# Reshaping a minibinder against a bacterial alcohol dehydrogenase

Target, a bacterial NAD(P)-dependent alcohol dehydrogenase: MKAVICTKYGAPDVLRLTKVLKPKPKKDEVCIKIYTTGVTASDMFIRSSQVPLWMMIPMRLKIGILKPRKEILGSVFSGVIESVGDEIKRFKVGDEVYGMPGYTFGTYAEYLCLKETDSSKGCIALKPKNITHEEATAAAYGGLLALQQVEKSNLQKGQEILIYGASGTSGTLAIQIAKHIGAKVTTVCGNTNVEMVKKLGADETIDYTKQHTIPKGVTYDLVLDSVGKFKKSKLKSACKKALKRNGQYLSIDDEALQLDSKRLERITSLIEANYIKPVMDKIYPLEEIVGAHHYVETGHKKGGVAATVANT

Starting minibinder, 68 residues: GSRSISDVSPAELFDLLSNNFFRIIMQIYENADFEDDDDSDLLGNAEPADILDFLASVIKSALKDIES

Computed backbone of the complex, before any changes:
Amino acid sequence: MKAVICTKYGAPDVLRLTKVLKPKPKKDEVCIKIYTTGVTASDMFIRSSQVPLWMMIPMRLKIGILKPRKEILGSVFSGVIESVGDEIKRFKVGDEVYGMPGYTFGTYAEYLCLKETDSSKGCIALKPKNITHEEATAAAYGGLLALQQVEKSNLQKGQEILIYGASGTSGTLAIQIAKHIGAKVTTVCGNTNVEMVKKLGADETIDYTKQHTIPKGVTYDLVLDSVGKFKKSKLKSACKKALKRNGQYLSIDDEALQLDSKRLERITSLIEANYIKPVMDKIYPLEEIVGAHHYVETGHKKGGVAATVANT
Amino acid sequence: GSRSISDVSPAELFDLLSNNFFRIIMQIYENADFEDDDDSDLLGNAEPADILDFLASVIKSALKDIES
Repeated sequence: MKAVICTKYGAPDVLRLTKVLKPKPKKDEVCIKIYTTGVTASDMFIRSSQVPLWMMIPMRLKIGILKPRKEILGSVFSGVIESVGDEIKRFKVGDEVYGMPGYTFGTYAEYLCLKETDSSKGCIALKPKNITHEEATAAAYGGLLALQQVEKSNLQKGQEILIYGASGTSGTLAIQIAKHIGAKVTTVCGNTNVEMVKKLGADETIDYTKQHTIPKGVTYDLVLDSVGKFKKSKLKSACKKALKRNGQYLSIDDEALQLDSKRLERITSLIEANYIKPVMDKIYPLEEIVGAHHYVETGHKKGGVAATVANT
Repeated sequence: GSRSISDVSPAELFDLLSNNFFRIIMQIYENADFEDDDDSDLLGNAEPADILDFLASVIKSALKDIES
């Protein structure tokens, strides 16, 4: 099968298109024909290993010292069930599916075998019927992250939420989930993303380049930090001080994402009902994966980036 | 299944901790705000207290995986 391998840690040109053996599903696995892979910032950082030493050393012990041991990268897929092992009950041949393989990677290829049961090694659900495979890859990771946080918060209709870093992978879906719940949504992002977050349903917008305080008397039931606790600012501190007495602060780095097919099925339902829609930016042929990584590395992406996996 | 930390081998515990360490790091980098010019080294200037808080999140996530 056609696949992209990471030959070493380094610049995007370490990614090589090659042919590898097509995997066979075990009795408890499905074989997915991948139409589209996400090209994520996670994939870029795994390839580059450009992280601080205190993170780099443990990460390389986990994923490989000189290169990823799982050479085929990729964190998000959309495709079709090509074959099933004898013990499979949830899926049949021809089902359109999307999901994540977890820390085993492997979406930069024509085929991927996964278990139907949820674990740190993956989750799978039926793809929303009303979106493309490319759009589905933009929904899985960000949707699971956003929905996990919003569910943990127990956000209710009429409550006020502030989303700090609202233009990112999880933030753009968190806006839409919160609006569907009936919350009042305030977003924090840069000036180039203010129009996008308004179109997604933000009731109020804060441009962090122009505003460093929260007006007196403004309070929130929930502050959702989508950029993480390591990123500090005067504005973020002001947002946290604007919490109501019983308000919650939740951050993207409070806990690891649970790979949860039930939650992924809820994302499917929300998309099929037109309550949420993933934001797409660019689509590349898999053969242009180096160019896709260069684009993601610019930091200028305005939504999901995907690679179309052509059959040979 | 429903398990406790006493049911987990040292090798399994290390695997769970390393998995959760890796995943939380990737979540941070996936959602980094690239519009801010100082995010080129988000974690390079981390204070020891922030690192300890991050490690607590890794442990909490690993314990949750044991119980699920």

The binder met the site with two helices and the loop between them. Its first helix ran past a hydrophobic target patch that included Ile46, Met59 and Ile63, past the target's Ile252 to Leu257 loop, and toward target Ser42 and Thr169. The connecting loop lay near target Tyr208 and Lys231, and the second helix lay against target Trp54, Phe230 and several charged residues.

All structures and binding effects here were computed, not measured. Each candidate was compared with the parent, the best design up to that point.

## Along the first helix

The S18A candidate scored about level with the starting design, which remained the parent. Binder Ser18 had rested against target Lys62, whereas alanine only grazed it, and neighboring binder Asn19 lost its hydrogen bond to the same lysine. These contacts apparently contributed little.

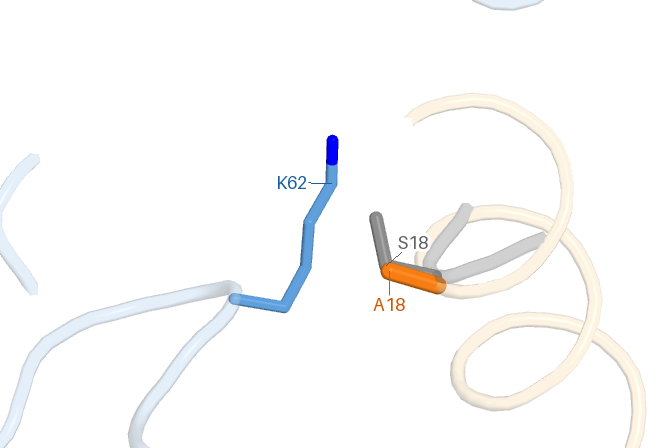
S18A beside target Lys62, with the old side chain in gray, the new one in orange and the target residue in blue. Each close-up shows one of several predicted models, with close polar atoms joined by dashes; some don't hold up in repeat predictions, and the text doesn't count them.

R23M was predicted to bind more tightly and became the parent. Arginine had packed against target Ala256; methionine kept that contact and also reached Leu257. A flexible, uncharged side chain probably suited these nonpolar neighbors better. Farther away, binder Phe34 gained packing against target Gly165, Tyr208 and Val227, while binder Ser57 lost hydrogen bonds to the target backbone, so the effect may not have been purely local.

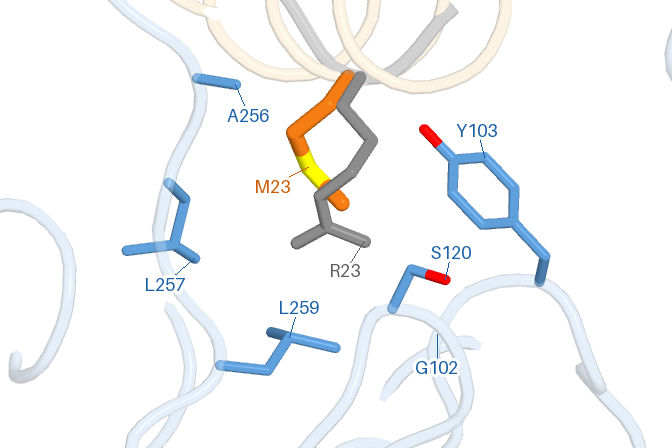
R23M among target Tyr103, Ser120, Ala256, Leu257 and Leu259.

E30D left the modelled interface about as good as before and was not kept. Although shorter by a methylene group, aspartate preserved glutamate's hydrogen bonds to the backbone of target Ala41 and Ser42 and to the Ser42 side chain. It exchanged a side-chain hydrogen bond with target Thr169 for one with Tyr141. This polar pocket seemed able to satisfy a carboxylate at either length.

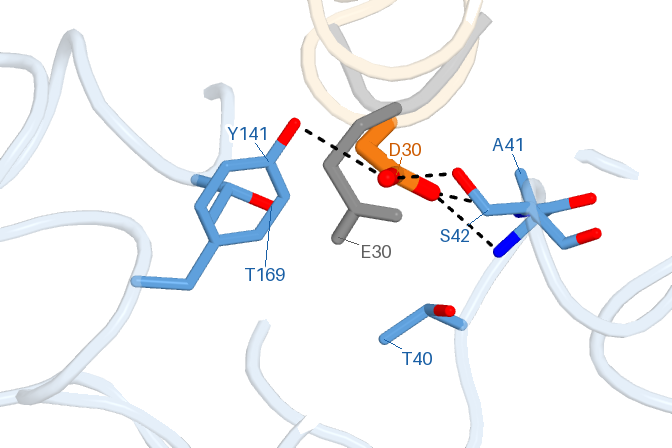
E30D with target Ala41, Ser42, Tyr141 and Thr169.

## The first helix and the connecting loop

D15S/F22R/D36Y/D50S scored far below the parent. Binder Phe22 had nestled among target Ile46, Met59, Ile63, Tyr103 and Phe105, of which arginine retained only Ile63 and Tyr103. The new serines gave up salt bridges to target Lys62 and Lys232, although binder Tyr36 gained contacts with target Tyr164 and Lys231. Placing a charge in a hydrophobic patch was a plausible cost, but it could not be separated from the other changes.

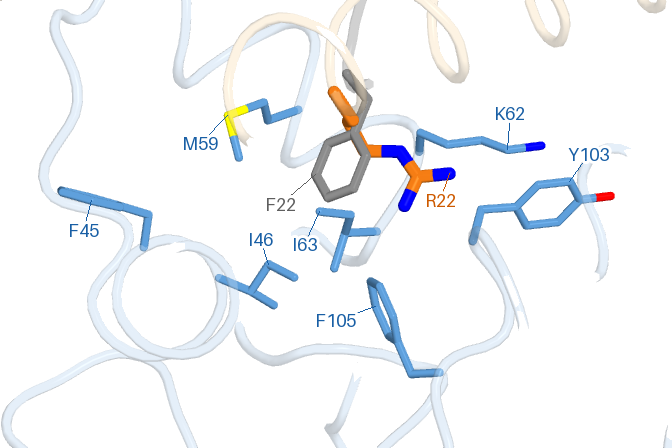
F22R amid target Ile46, Met59, Ile63, Tyr103 and Phe105.

I25V/Q27L/D37S/L43I was computed to be unfavorable. Binder Val25 and Ile43 kept their predecessors' packing partners, and Asp37 had scarcely met the target. The clearest change was at binder Gln27, whose amide had hydrogen-bonded to the backbone of target Ile252, Glu255 and Leu257. Leucine packed in the same place but could not make those bonds, which made it a likely, though unproven, cause.

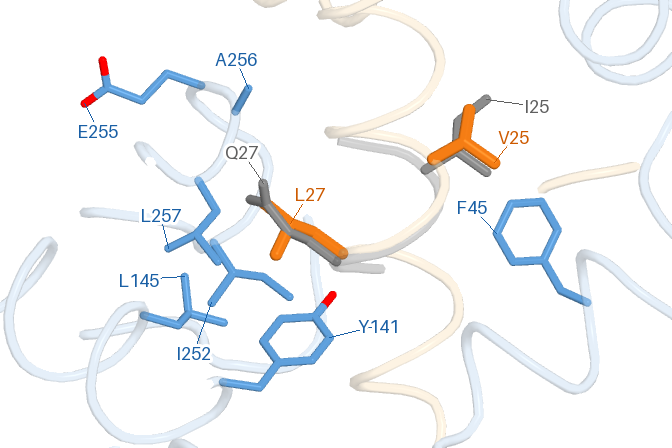
Q27L and I25V with target Phe45, Tyr141, Leu145, Ile252 and Glu255 to Leu257.

N20D/E35K/D36N/D37A made no appreciable difference to predicted binding, and the parent stayed. Reversing the charge at binder position 35 removed hydrogen bonds to target Thr192 and Asn193 and a salt bridge to Lys302, leaving the lysine against target His300. Binder Asp20 still met target Ala256, while Asn36 and Ala37 made no lasting contact. The loop's polar interactions may have been worth little because water competes well for such groups.

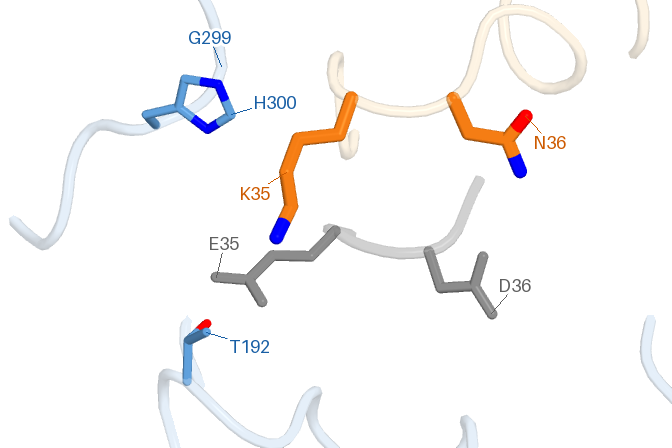
E35K and D36N near target Thr192, Gly299 and His300, with the old binder superimposed on the new pose.

With I24A, the modelled interface deteriorated. Binder Ile24 had lain across target Asp253, Glu255 and Ala256, but alanine only brushed Ala256, and adjacent binder Met23 lost its packing there too. Since this substitution came alone, it suggested that bulk at position 24 mattered. Even an acidic target loop offers backbone and methylene surfaces for a hydrophobic side chain to cover.

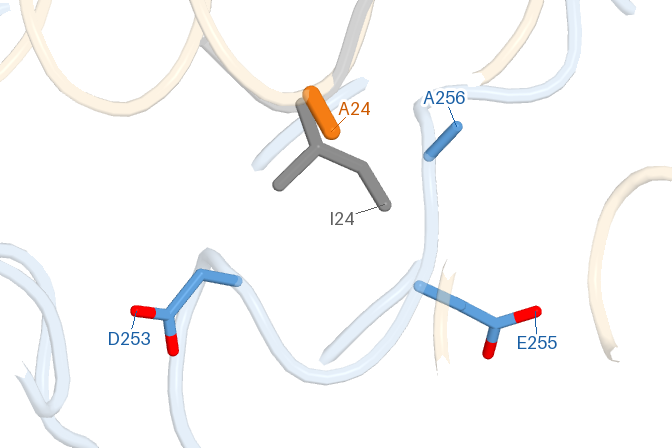
I24A against target Asp253, Glu255 and Ala256.

F22L/F34Y/L42A/D65E scored on a par with the parent and was set aside. Binder Leu22 touched target Phe45 and Ile63, a smaller footprint than phenylalanine's. Binder Tyr34 lost the packing that Phe34 had made with target Gly165, Tyr208, Val227 and Lys231, and Glu65 lacked aspartate's hydrogen bond to target Gln258. Binder Ala42 still met target Lys231 and added Phe230. The losses were either minor or offset by gains.

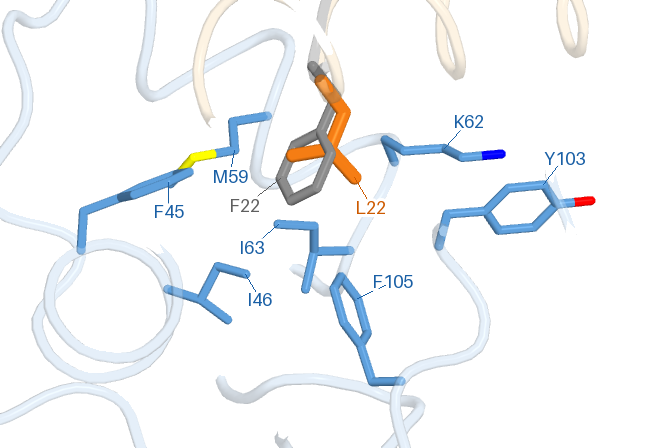
F22L with target Phe45, Ile46, Met59, Ile63 and Phe105.

F22L alone was also computed to be neutral and was not adopted. Leucine again settled against target Phe45 and Ile63, while binder Met26 picked up target Phe105, a former partner of the ring. Position 22 therefore did not seem to need an aromatic residue, perhaps because nearby nonpolar side chains could share the patch.

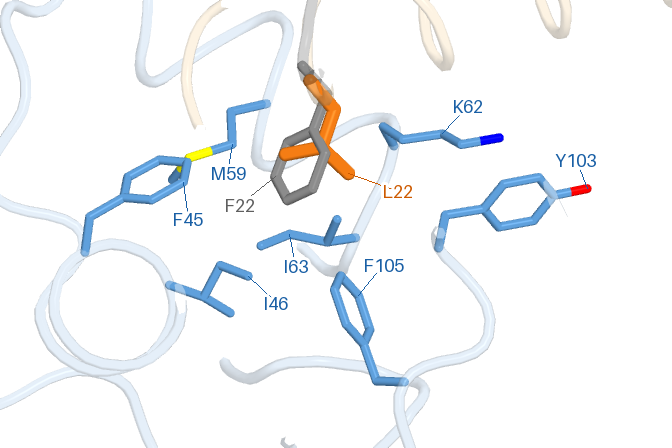
F22L facing target Phe45, Ile63, Tyr103 and Phe105.

## Around target Phe230 and the Ala256 loop

The modelled interface improved with A32W/L42A/L43M/K64R, and this candidate, still carrying R23M, became the parent. Binder Ala32 had made no stable contact, whereas tryptophan laid its broad ring against target Phe230 and Lys231. Binder Met43 retained leucine's packing with target Pro52, Met55 and Phe230 and added a hydrogen bond from its backbone to target Trp54. Shortening binder Leu42 gave up contact with target Lys231.

On the second helix, Arg64 preserved the salt bridge to target Glu255, and also hydrogen-bonded to the Ala256 backbone and leaned on Gln258. Both the new aromatic surface and arginine's additional hydrogen-bond donors could have helped, but no single substitution could be credited.

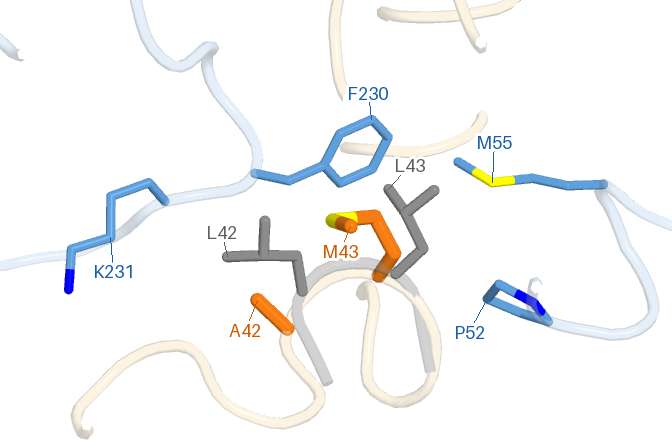
L43M and L42A beside target Pro52, Met55, Phe230 and Lys231.

D15L/N19Y/F22Y/Q27F was predicted to bind much more weakly than the new parent. Binder Phe27 found packing partners, including target Met100 and Tyr141, but forfeited glutamine's bonds to the target backbone, as leucine had. Binder Leu15 lost the salt bridge to target Lys62, and Tyr19 lost asparagine's hydrogen bonds to target Lys62 and Ser120. Binder Tyr22 kept most of the old packing but brought a hydroxyl to a largely nonpolar patch. Suspicion again fell on position 27, although the others may have shared the cost.

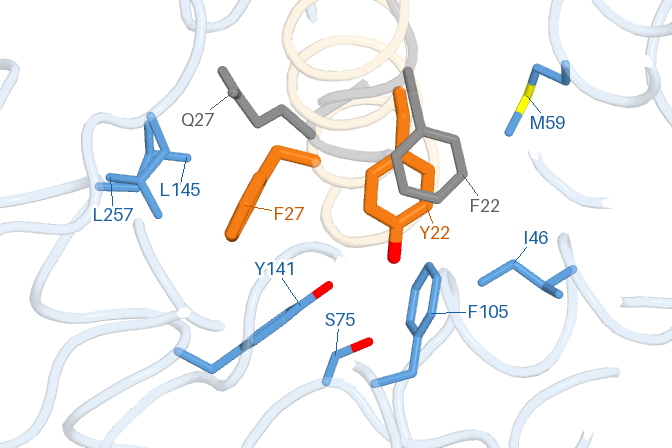
Q27F and F22Y among target Ile46, Met59, Phe105, Tyr141, Leu145 and Leu257.

I24V/D53R/S61V/R64F scored below the parent. Binder Arg53 and Phe64 no longer engaged the target, ending salt bridges to its Lys229 and Glu255, and Val61 could not repeat serine's hydrogen bond to the target's Ala256 backbone. The smaller binder Val24 lost touch with target Glu255, in line with the alanine result. Lost polar contacts, reduced packing or both could have been responsible.

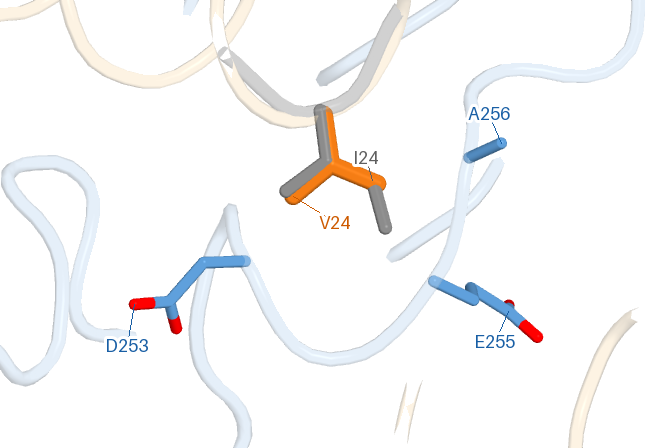
I24V next to target Asp253, Glu255 and Ala256.

## The Ser42 pocket and Lys62 edge of the target

F21A/F22L/E30D/D39A scored about the same as the parent and was not carried forward. Removing the ring of binder Phe21 ended its packing with target Met55 and Pro58, while Leu22 held on to target Ile63 and Phe105. Binder Asp30 stayed hydrogen-bonded in the pocket, and Ala39 still touched target Lys231. New packing of binder Ile25 and Met26 against target Phe45 may have compensated for the smaller side chains.

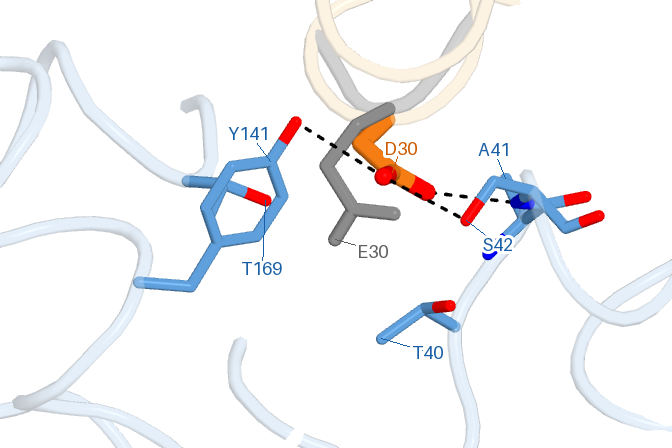
E30D surrounded by target Thr40, Ala41, Ser42, Tyr141 and Thr169.

On its own, E30D again left predicted binding essentially unchanged, so glutamate stayed. Aspartate kept the bonds to target Ala41 and Ser42 and once more switched its side-chain partner from target Thr169 to Tyr141. Seeing this in two different parents strengthened the inference that either acid fitted.

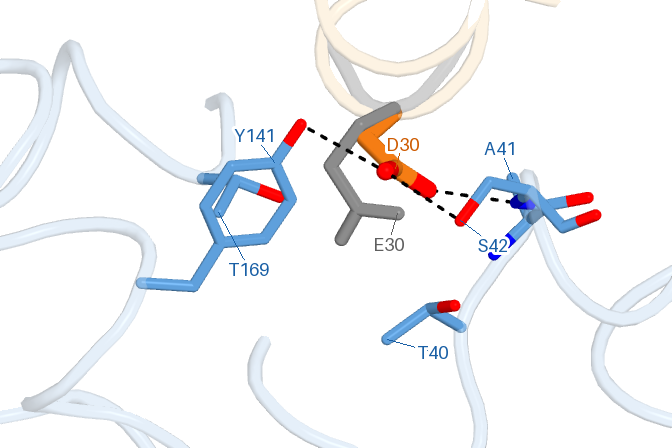
E30D near target Ala41, Ser42, Tyr141 and Thr169.

S18A was likewise computed to be neutral in this parent and was not retained. Serine and alanine each made only glancing contact with target Lys62, and no other contacts shifted. The hydroxyl appeared dispensable.

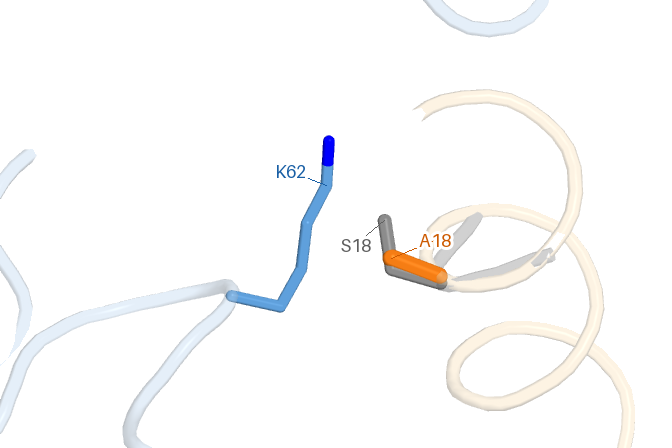
S18A alongside target Lys62.

## The whole interface

The best design carried R23M/A32W/L42A/L43M/K64R. It scored far above the starting design, and its interface was predicted with confidence.

Its sequence: GSRSISDVSPAELFDLLSNNFFMIIMQIYENWDFEDDDDSDAMGNAEPADILDFLASVIKSALRDIES

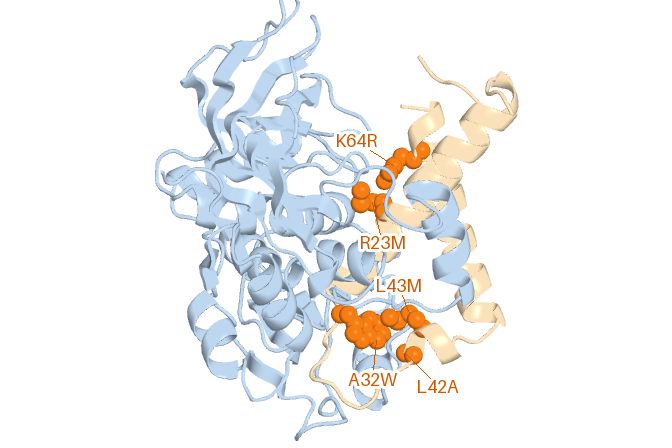
The final complex, with the target in pale blue, the binder in pale orange and the side chains that differ from the start as orange spheres.

The predictions favored a first helix fitted closely to the target's Ile252 to Leu257 loop, with methionine rather than arginine at binder position 23 and the full bulk of isoleucine at 24. Grouped substitutions also pointed to glutamine at 27, whose amide could pair with the target backbone. Binder position 22 accepted phenylalanine or leucine against the hydrophobic patch, and position 30 accepted either acid in the polar pocket. Binder Trp32, Ala42, Met43 and Arg64 were favored as a set, adding packing around target Phe230 and Lys231 and a hydrogen bond to target Ala256. Binder position 18 tolerated alanine, and positions 21 and 35 tolerated change within groups.

The predictions argued against trimming binder position 24 to alanine. Less certainly, because these changes came in combination, they argued against arginine or tyrosine at 22, hydrophobic replacements at 27, and giving up the salt bridges made by binder positions 15, 50, 53 and 64.